# Exploring a nanobody interface with a DUF5615 protein

The target is a bacterial DUF5615 domain-containing protein, with this sequence: MKIIIDECLPKRITQFFPDDEVWTVPQIGLSGSTDKILLEELDIRNVEVFITIDGNIEYQQQFKNRVFGTIVIRAVSNHFSDLSHSKNALVEAVKNVSSGNVIRVSL

The starting nanobody, numbered sequentially along its chain, is: QVQLQESGGGLVQAGGSLRLSCAASGNIFSINLFGWYRQAPGKEREFVASITDGGSTNYADSVKGRFTISRDNAKNTVYLQMNSLKPEDTAVYYCAVWEIDEETDFYTIPYWGQGTQVTVSS

Predicted starting complex, target first:
């Protein structure tokens, strides 16, 4: 599965998806892009899942009709150790999200 | 502060090759990601290639198969081997570096080099 991790999330989240093609926004050269440009590029590159944090890209309407599904993380803590406790929920959300839809995951 | 110095640019005939280097110096903490970007006159800066500390690479479609990014972690240096050069590759090439904040595991704001000119004549 082709998964893109937003630059506003801890890089080590990529470790949750060892069997997938996972990149961060900086790694694919889209660091500093506006929300509009970023989402358009994800469509062009046939991304399957985009993972972002609540408050970074706020409106579900921006994700409607995208070729990718979106996971929005509601942050309870900034520490990666706390995020690791929610690994299974995040992995399940990635498996279940469909194109143009949004799943919210509380961590 | 991290300081970046690009080198290896110049004038080359179409079909030729160049190798760019970018050496990072100064108060280096932990370089996680090197990137190469380029900007042609009148155009926006565009991504060329990136390489992680673990050696994973990403390339723009326009350069895949012609350009190769590599790094020497002991020298804090990234390279871009550019083969089969085309006039469309003419641009100022910029090196970029991302570090990781150890407490948050987030990328820092990237450091940018001054750029090196590559000119490909037909």
């Amino acid at each position: 599965m082709k998964i893109i991790i937003d630059e506003c999330l801890p890089k080590r989240i990529t470790q949750f998806f060892p069997d997938d093609e996972v990149w961060t926004v900086p790694q694919i050269g889209l660091s500093g892009s506006t929300d509009k440009i970023l989402l358009e590029e994800l469509d062009i590159r046939n991304v399957e899942v985009f993972i972002t944090i609540d408050g970074n890209i706020e409106y579900q309407q921006q994700f409607k009709n995208r070729v990718f599904g979106t996971i929005v993380i509601r942050a309870v803590s900034n520490h990666f150790s706390d995020l690791s406790h929610s690994k299974n929920a995040l992995v399940e959300a990635v498996k279940n999200v469909s194109s143009g839809n949004v799943i919210r995951v509380s961590l | 502060q991290v300081q970046l110095q690009e080198s290896g640019g110049g004038l080359v005939q179409a079909g030729g090759s160049l190798r760019l280097s970018c050496a990072a110096s100064g108060n280096i903490f932990s370089i996680n990601l090197f990137g190469w970007y380029r900007q042609a006159p009148g155009k926006e800066r565009e991504f060329v290639a990136s390489i992680t500390d673990g050696g994973s690479t990403n390339y723009a479609d326009s350069v895949k198969g012609r350009f190769t990014i590599s790094r020497d972690n002991a020298k804090n240096t990234v390279y871009l081997q550019m083969n089969s050069l085309k006039p469309e590759d003419t641009a100022v090439y910029y090196c970029a570096v991302w570090e990781i904040d150890e407490e948050t595991d987030f990328y820092t704001i990237p450091y940018w080099g001054q750029g090196t000119q590559v000119t490909v004549s037909s």

Every structure and every effect on binding described here is a computed prediction, not a measurement.

## CDR1 and CDR3 around the target's Lys11 and Pro26

What does Asn32Tyr do in the binder's CDR1 loop? This candidate is expected to bind about as well as the starting design, and the substitution is set aside. Asn32 rests against the target's Lys11. Tyrosine keeps that contact and adds a hydrogen bond to the target's Gln27, but such a bond may be worth little when water could satisfy the same groups.

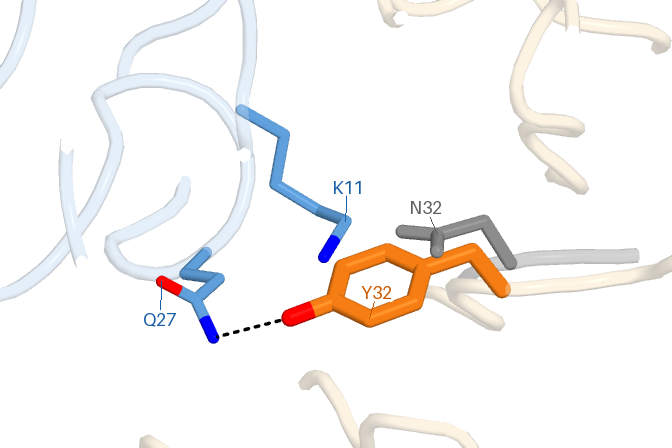
Asn32Tyr beside the target's Lys11 and Gln27, with the old side chain in gray, the new one in orange and target residues in blue. Throughout, dashed lines are the polar contacts of just the one model drawn; some don't hold up in repeat predictions, and the text doesn't count them.

How does the binder respond to Tyr107Ile, in CDR3? It is expected to be a weaker binder, so tyrosine stays. Tyr107 lies against the target's Lys11, Thr24 and Pro26 and forms a hydrogen bond with Thr24. With isoleucine, the model cannot place the binder reliably. A short, branched hydrocarbon probably lacks both the reach and the polar tip that this site uses.

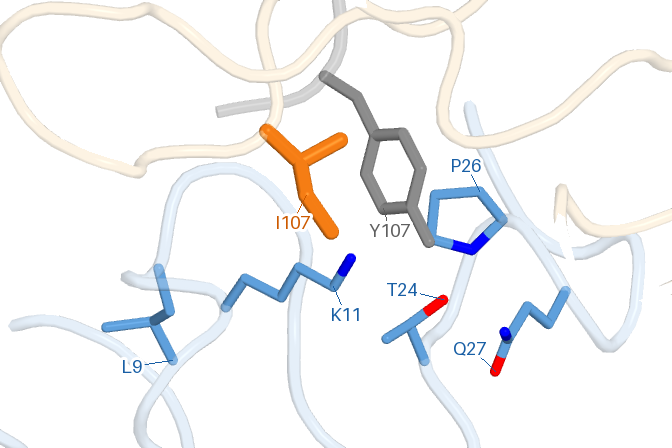
Tyr107Ile among the target's Leu9, Lys11, Thr24, Pro26 and Gln27.

What about a larger aromatic side chain, with Tyr107Trp? The prediction is again a weaker binder than the starting design. No dependable pose emerges to compare with tyrosine's contacts at the target's Lys11, Thr24 and Pro26. Aromatic character alone seems insufficient, perhaps because tryptophan is wider and has no hydroxyl.

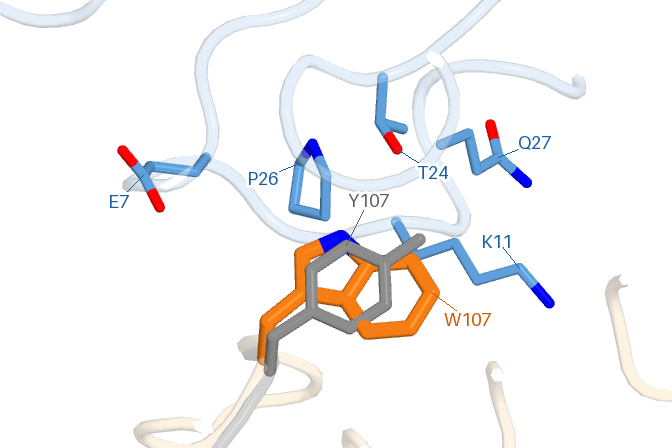
Tyr107Trp with the target's Glu7, Lys11, Thr24, Pro26 and Gln27.

Back in CDR1, what follows from Leu33Gly? A weaker binder is expected, and leucine is retained. The binder's Leu33 sits against the target's Pro26 and Gln27, whereas the glycine candidate has no trustworthy placement. Glycine removes the side chain and loosens the backbone, and either change could unsettle the fit.

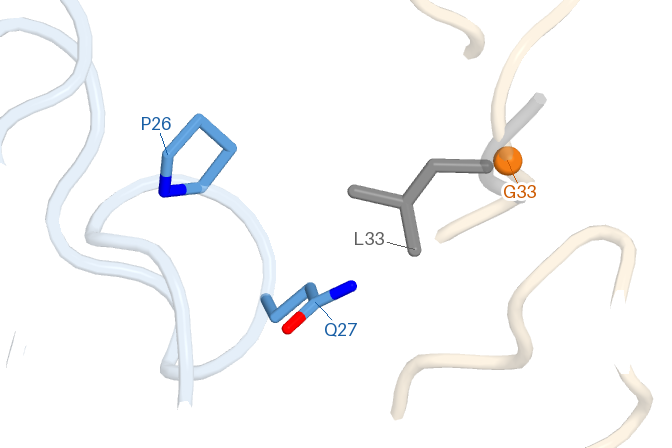
Leu33Gly laid onto the earlier design's pose, near the target's Pro26 and Gln27.

How does a polar amide fare in CDR3, as Tyr107Gln? This candidate is expected to be a weaker binder and is dropped. Glutamine could in principle replace tyrosine's hydrogen bond to the target's Thr24, but the modelled complex is too uncertain to show whether it does. The result suggests that the ring's broad contact with the target's Lys11 and Pro26 matters too.

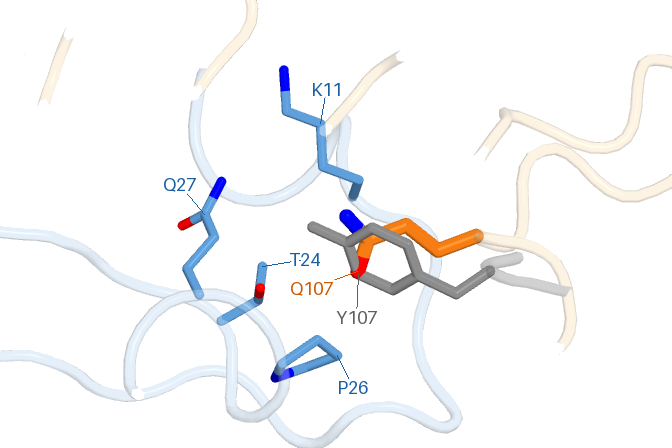
Tyr107Gln next to the target's Lys11, Thr24, Pro26 and Gln27.

What happens when Asn32Gln lengthens a CDR1 side chain by one carbon? Predicted binding is essentially unchanged, so the starting design remains the best so far. Where asparagine leans on the target's Lys11, glutamine forms a hydrogen bond with it, and the binder's Asp53 gains a salt bridge to the same lysine. The cost of ordering flexible side chains and displacing their water may cancel these gains.

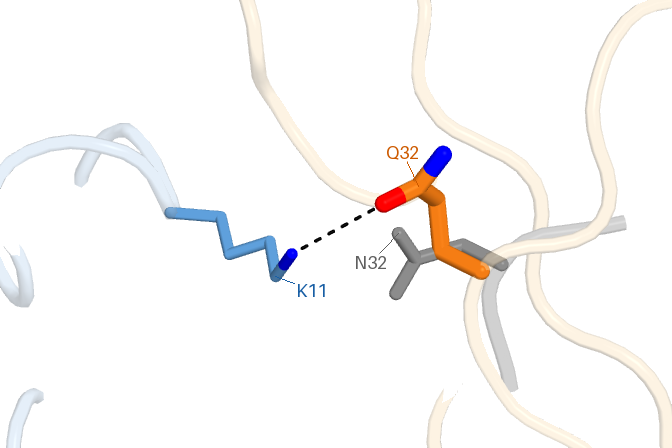
Asn32Gln beside the target's Lys11.

What is the effect of a positive charge, introduced by Tyr107Arg? The nanobody is expected to become a weaker binder, and the substitution is discarded. Tyrosine's fit against the target's Lys11, Thr24 and Pro26 gives way to an uncertain pose. Repulsion from that lysine could contribute, although uncharged replacements also fare poorly, which points to the missing tyrosine as the common cause.

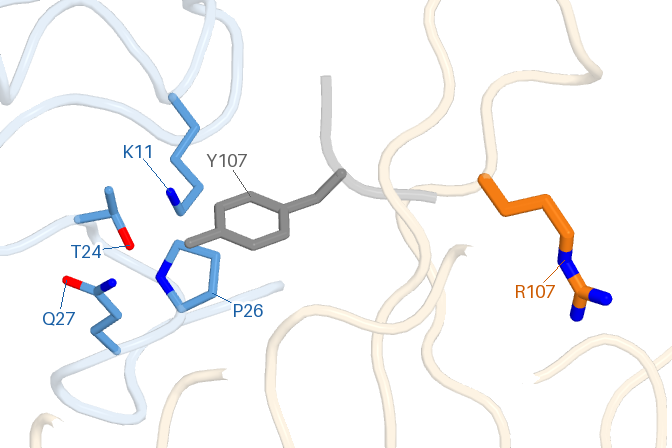
Tyr107Arg laid onto the earlier design's pose, with the target's Lys11, Thr24, Pro26 and Gln27.

How does CDR1 take Leu33Pro? The expected result is a weaker binder, leaving the starting design in place. Leucine's contacts with the target's Pro26 and Gln27 cannot be confirmed for proline, because the binder's position is unresolved. Proline is nonpolar, but it curls back onto the backbone and restricts it, so it may fall short of the target or reshape the loop.

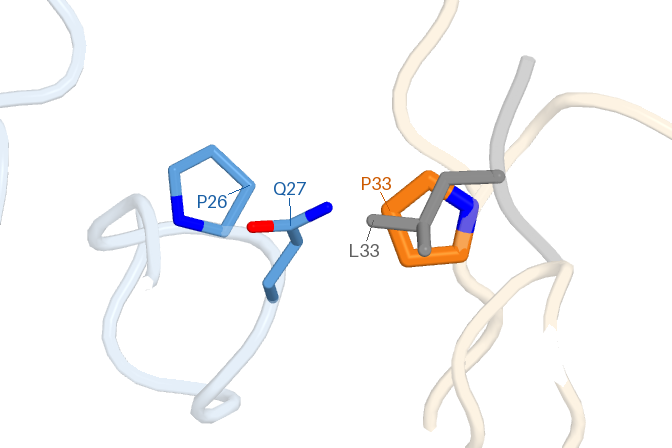
Leu33Pro facing the target's Pro26 and Gln27.

## CDR3 along the target's Cys8 to Lys11 stretch

What comes of exchanging a ring for a flexible chain with Phe106Met? This candidate is expected to be a stronger binder and becomes the best design so far. The binder's Phe106 touches the target's Cys8, Leu9 and Pro10, while methionine keeps only Cys8 and Leu9. Next door, the binder's Tyr107 loses its hydrogen bond to the target's Thr24 and is now modelled bonding to Gln27. These contacts do not explain the gain, though methionine may adapt more easily to the target's loop.

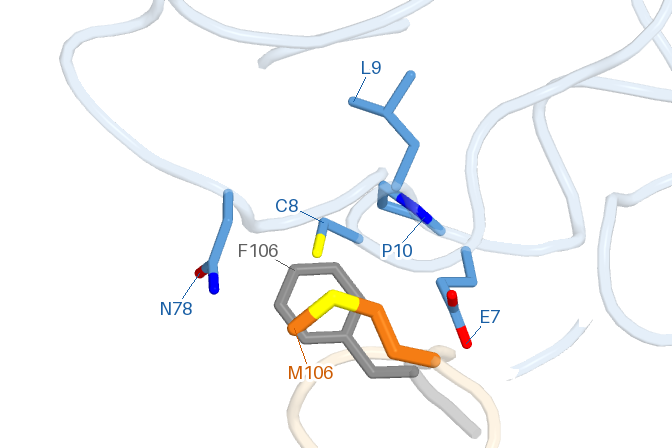
Phe106Met with the target's Glu7, Cys8, Leu9, Pro10 and Asn78.

With Met106 carried forward in the binder, what does Tyr107Asn do? It is expected to give a far weaker binder than the best design so far. Tyrosine here spans the target's Lys11, Thr24 and Pro26 and bonds to Gln27, while the asparagine candidate finds no reliable pose. So short a side chain is unlikely to cover the same surface.

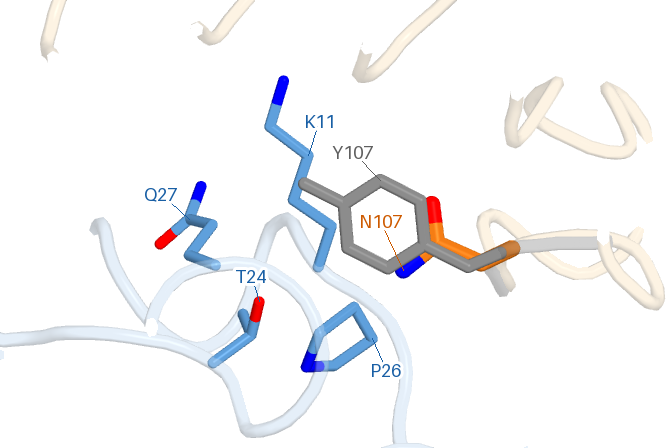
Tyr107Asn among the target's Lys11, Thr24, Pro26 and Gln27.

## CDR2 beside the target's Trp23

What changes with Thr57Tyr in the binder's CDR2? Neither a stronger nor a weaker binder is expected, and threonine stays. Both the old and the new residue merely graze the target's Trp23. The position seems poorly placed to bring extra bulk into the interface.

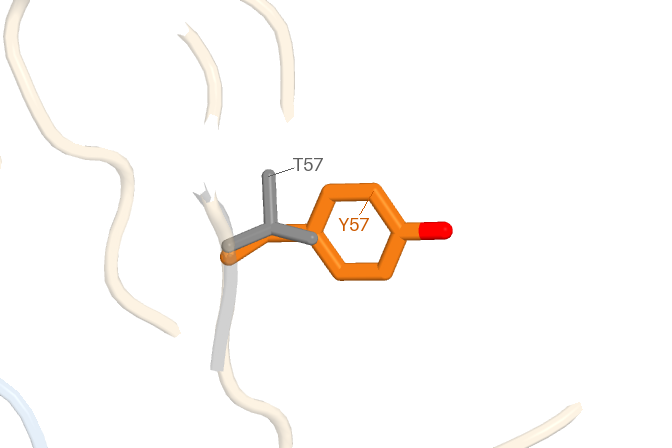
Thr57Tyr, with no target residue close enough to be drawn.

And what of the neighboring substitution, Ser56Val? This candidate is expected to be a comparable binder and is not carried forward. Valine rests on the target's Trp23 as serine does. Elsewhere, the binder's Met106 picks up the target's Pro10, and the binder's Tyr107 touches the target's Glu7 and shifts its hydrogen bond from Gln27 to Thr24. These rearrangements bring no clear net benefit.

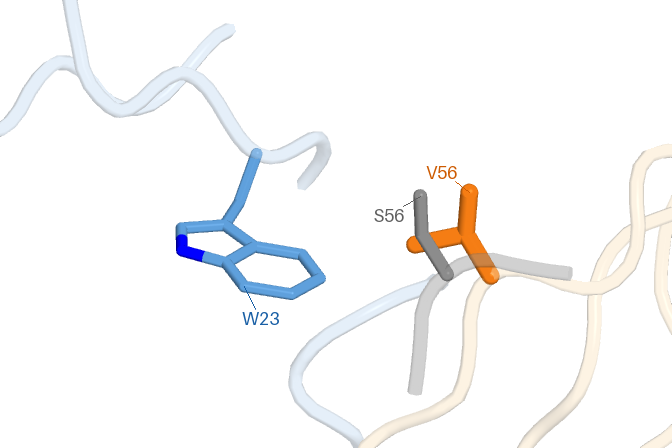
Ser56Val against the target's Trp23.

## The loops facing the target's Pro26, Gln27 and Lys11

How does a bigger hydrophobic residue behave in CDR1, with Leu33Phe? A far weaker binder is expected, so leucine is kept. Phenylalanine still meets the target's Pro26 and Gln27, and the binder's Tyr107 regains its hydrogen bond to the target's Thr24, so the contacts do not account for the drop. One possibility is that a rigid, flat ring fits awkwardly in a space suited to leucine.

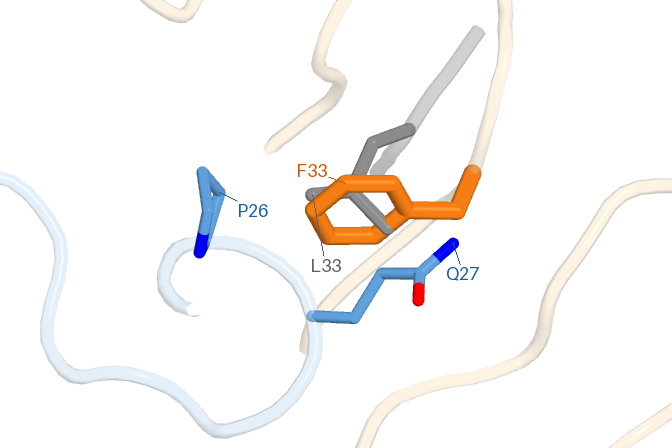
Leu33Phe beside the target's Pro26 and Gln27.

What about going smaller, with Leu33Ala? This too is expected to be a much weaker binder than the best design so far. The model offers no firm pose, and a methyl group probably cannot fill leucine's place against the target's Pro26 and Gln27. Taken with glycine, proline and phenylalanine, the result suggests that this position depends on size and shape as well as hydrophobicity.

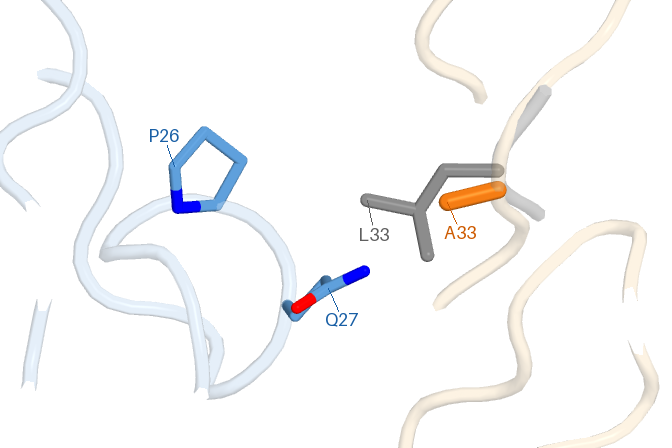
Leu33Ala near the target's Pro26 and Gln27.

What does Ile100Phe do in CDR3? The candidate is expected to be a far weaker binder and is set aside. The binder's Ile100 lies against the target's Lys11, whose long hydrocarbon stem can pair well with an aliphatic side chain. With phenylalanine the arrangement of the complex is doubtful. The ring may crowd the lysine or disturb the binder's own loop.

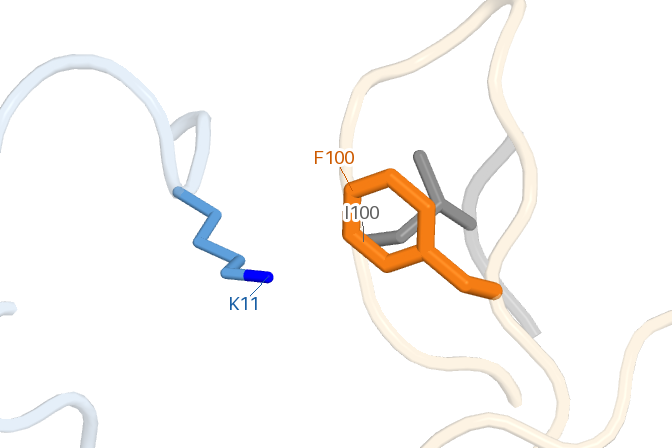
Ile100Phe next to the target's Lys11.

How does the same loop respond to Tyr107Pro? A much weaker binder is predicted, and tyrosine again stays. Its contacts with the target's Lys11, Thr24, Pro26 and Gln27 give way to a complex that cannot be modelled with confidence. Proline lacks the aromatic ring and hydroxyl, and may also bend CDR3 where it meets the target.

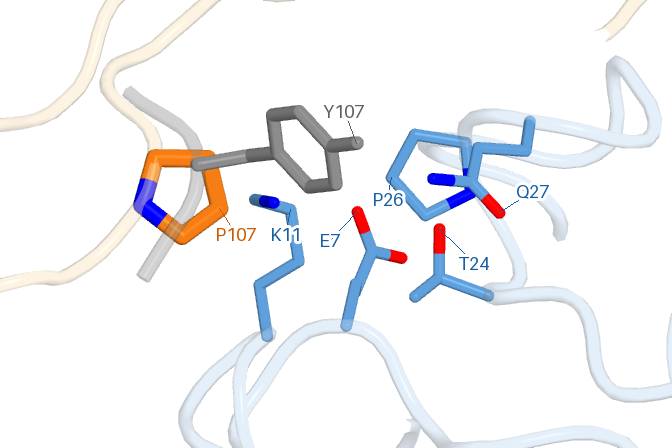
Tyr107Pro laid onto the earlier design's pose, with the target's Glu7, Lys11, Thr24, Pro26 and Gln27.

## CDR2 near the target's Ile28

What happens when Asn58Tyr puts a ring into CDR2? The nanobody is expected to be a stronger binder, and Tyr58 joins Met106 in the best design so far. Just before this substitution, Asn58 touches the target's Ile28. Tyrosine keeps that contact, lies against the target's Trp23 and forms a hydrogen bond with its Arg45. The gain plausibly comes from covering nonpolar surface while reaching a polar partner, which tyrosine at binder position 57 does not achieve.

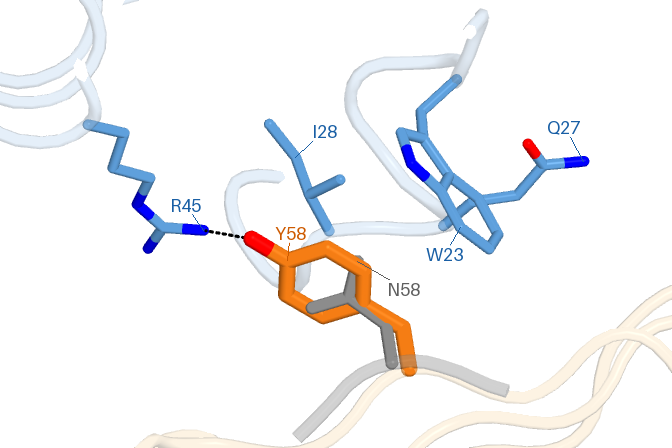
Asn58Tyr among the target's Trp23, Gln27, Ile28 and Arg45.

## Side chains around the target's Lys11

What does Asn32Tyr do in a binder that now carries Met106 and Tyr58? This time a stronger binder is expected, and the candidate becomes the best design so far. Asparagine and tyrosine both rest on the target's Lys11, and the hydrogen bond to the target's Gln27 seen earlier is absent, so the contacts leave the gain unexplained. The ring may cover the lysine better in this setting. A substitution that is neutral in one design can evidently matter in another.

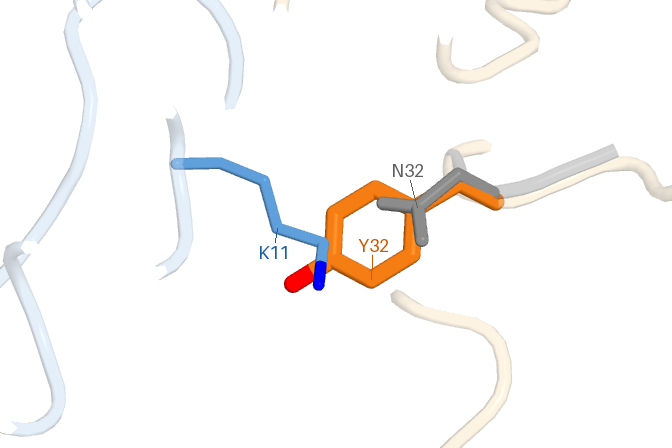
Asn32Tyr against the target's Lys11.

How does a polar side chain fare in CDR3 with Ile100Gln? The candidate is expected to be a weaker binder, so isoleucine remains. Glutamine still touches the target's Lys11. The binder's Asp105 and Met106 even gain backbone hydrogen bonds to that lysine, and Asp105 also settles against it, so the contacts alone would not foretell the loss. Together with the phenylalanine result, this suggests a preference for a compact aliphatic side chain.

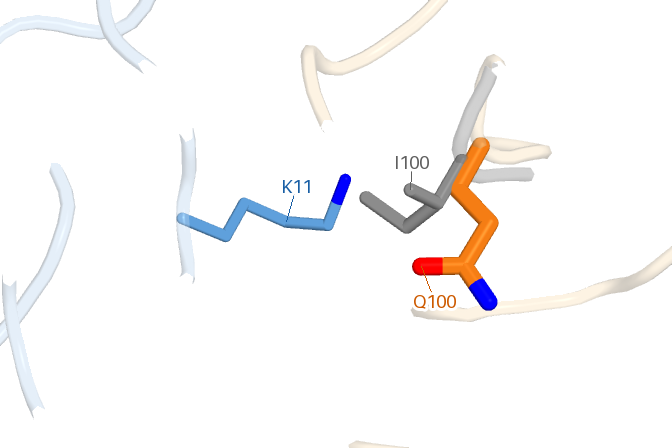
Ile100Gln beside the target's Lys11.

## The whole interface

The best design overall carries Asn32Tyr, Asn58Tyr and Phe106Met. It is expected to be a far stronger binder than the starting nanobody, and its interface is modelled with confidence.

Its sequence is: QVQLQESGGGLVQAGGSLRLSCAASGNIFSIYLFGWYRQAPGKEREFVASITDGGSTYYADSVKGRFTISRDNAKNTVYLQMNSLKPEDTAVYYCAVWEIDEETDMYTIPYWGQGTQVTVSS

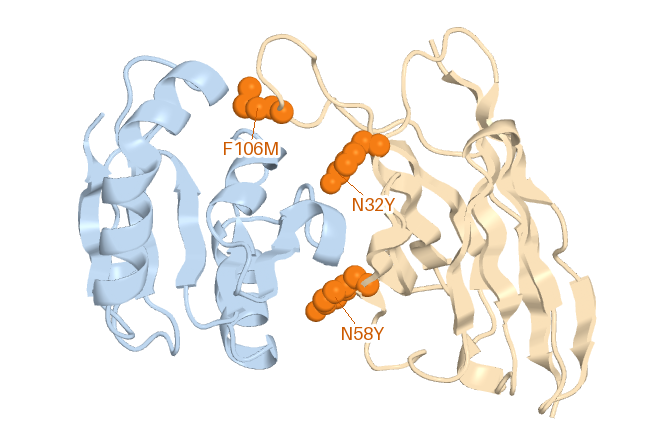
The final complex, with the target in pale blue, the binder in pale orange and the side chains that differ from the start as orange spheres.

The predictions favor keeping the binder side chains that meet the target's Lys11, Thr24, Pro26 and Gln27. Binder position 107 prefers tyrosine over every replacement tried, probably for its flat ring and polar tip together, although its hydrogen-bond partner varies between models. Position 33 prefers a medium-sized, branched leucine against the target's Pro26 and Gln27, and position 100 an aliphatic isoleucine against its Lys11.

Around these, the predictions favor a flexible methionine at binder position 106, which in the final design touches the target's Cys8, Leu9, Pro10 and Asn78. They favor tyrosine at position 58, spanning the target's Trp23, Ile28 and Arg45, and, with those two in place, tyrosine at position 32 against the target's Lys11.

Other contacts persist from start to finish but are never tested by substitution. The binder's Asp105 forms a salt bridge with the target's Arg12 and hydrogen bonds with the backbone of Lys11 and Arg12. The binder's Ser50 and Thr52 engage the target's Gln27, while its framework residue Phe47 covers the target's Ile28 and Gly29.

The predictions argue against shrinking or enlarging the binder's Leu33, putting phenylalanine or glutamine in place of Ile100, and replacing Tyr107. They show little to gain from valine at binder position 56 or tyrosine at 57. On this target, they favor side chains that appear to match the local shape, and an added hydrogen bond alone is no assurance of stronger predicted binding.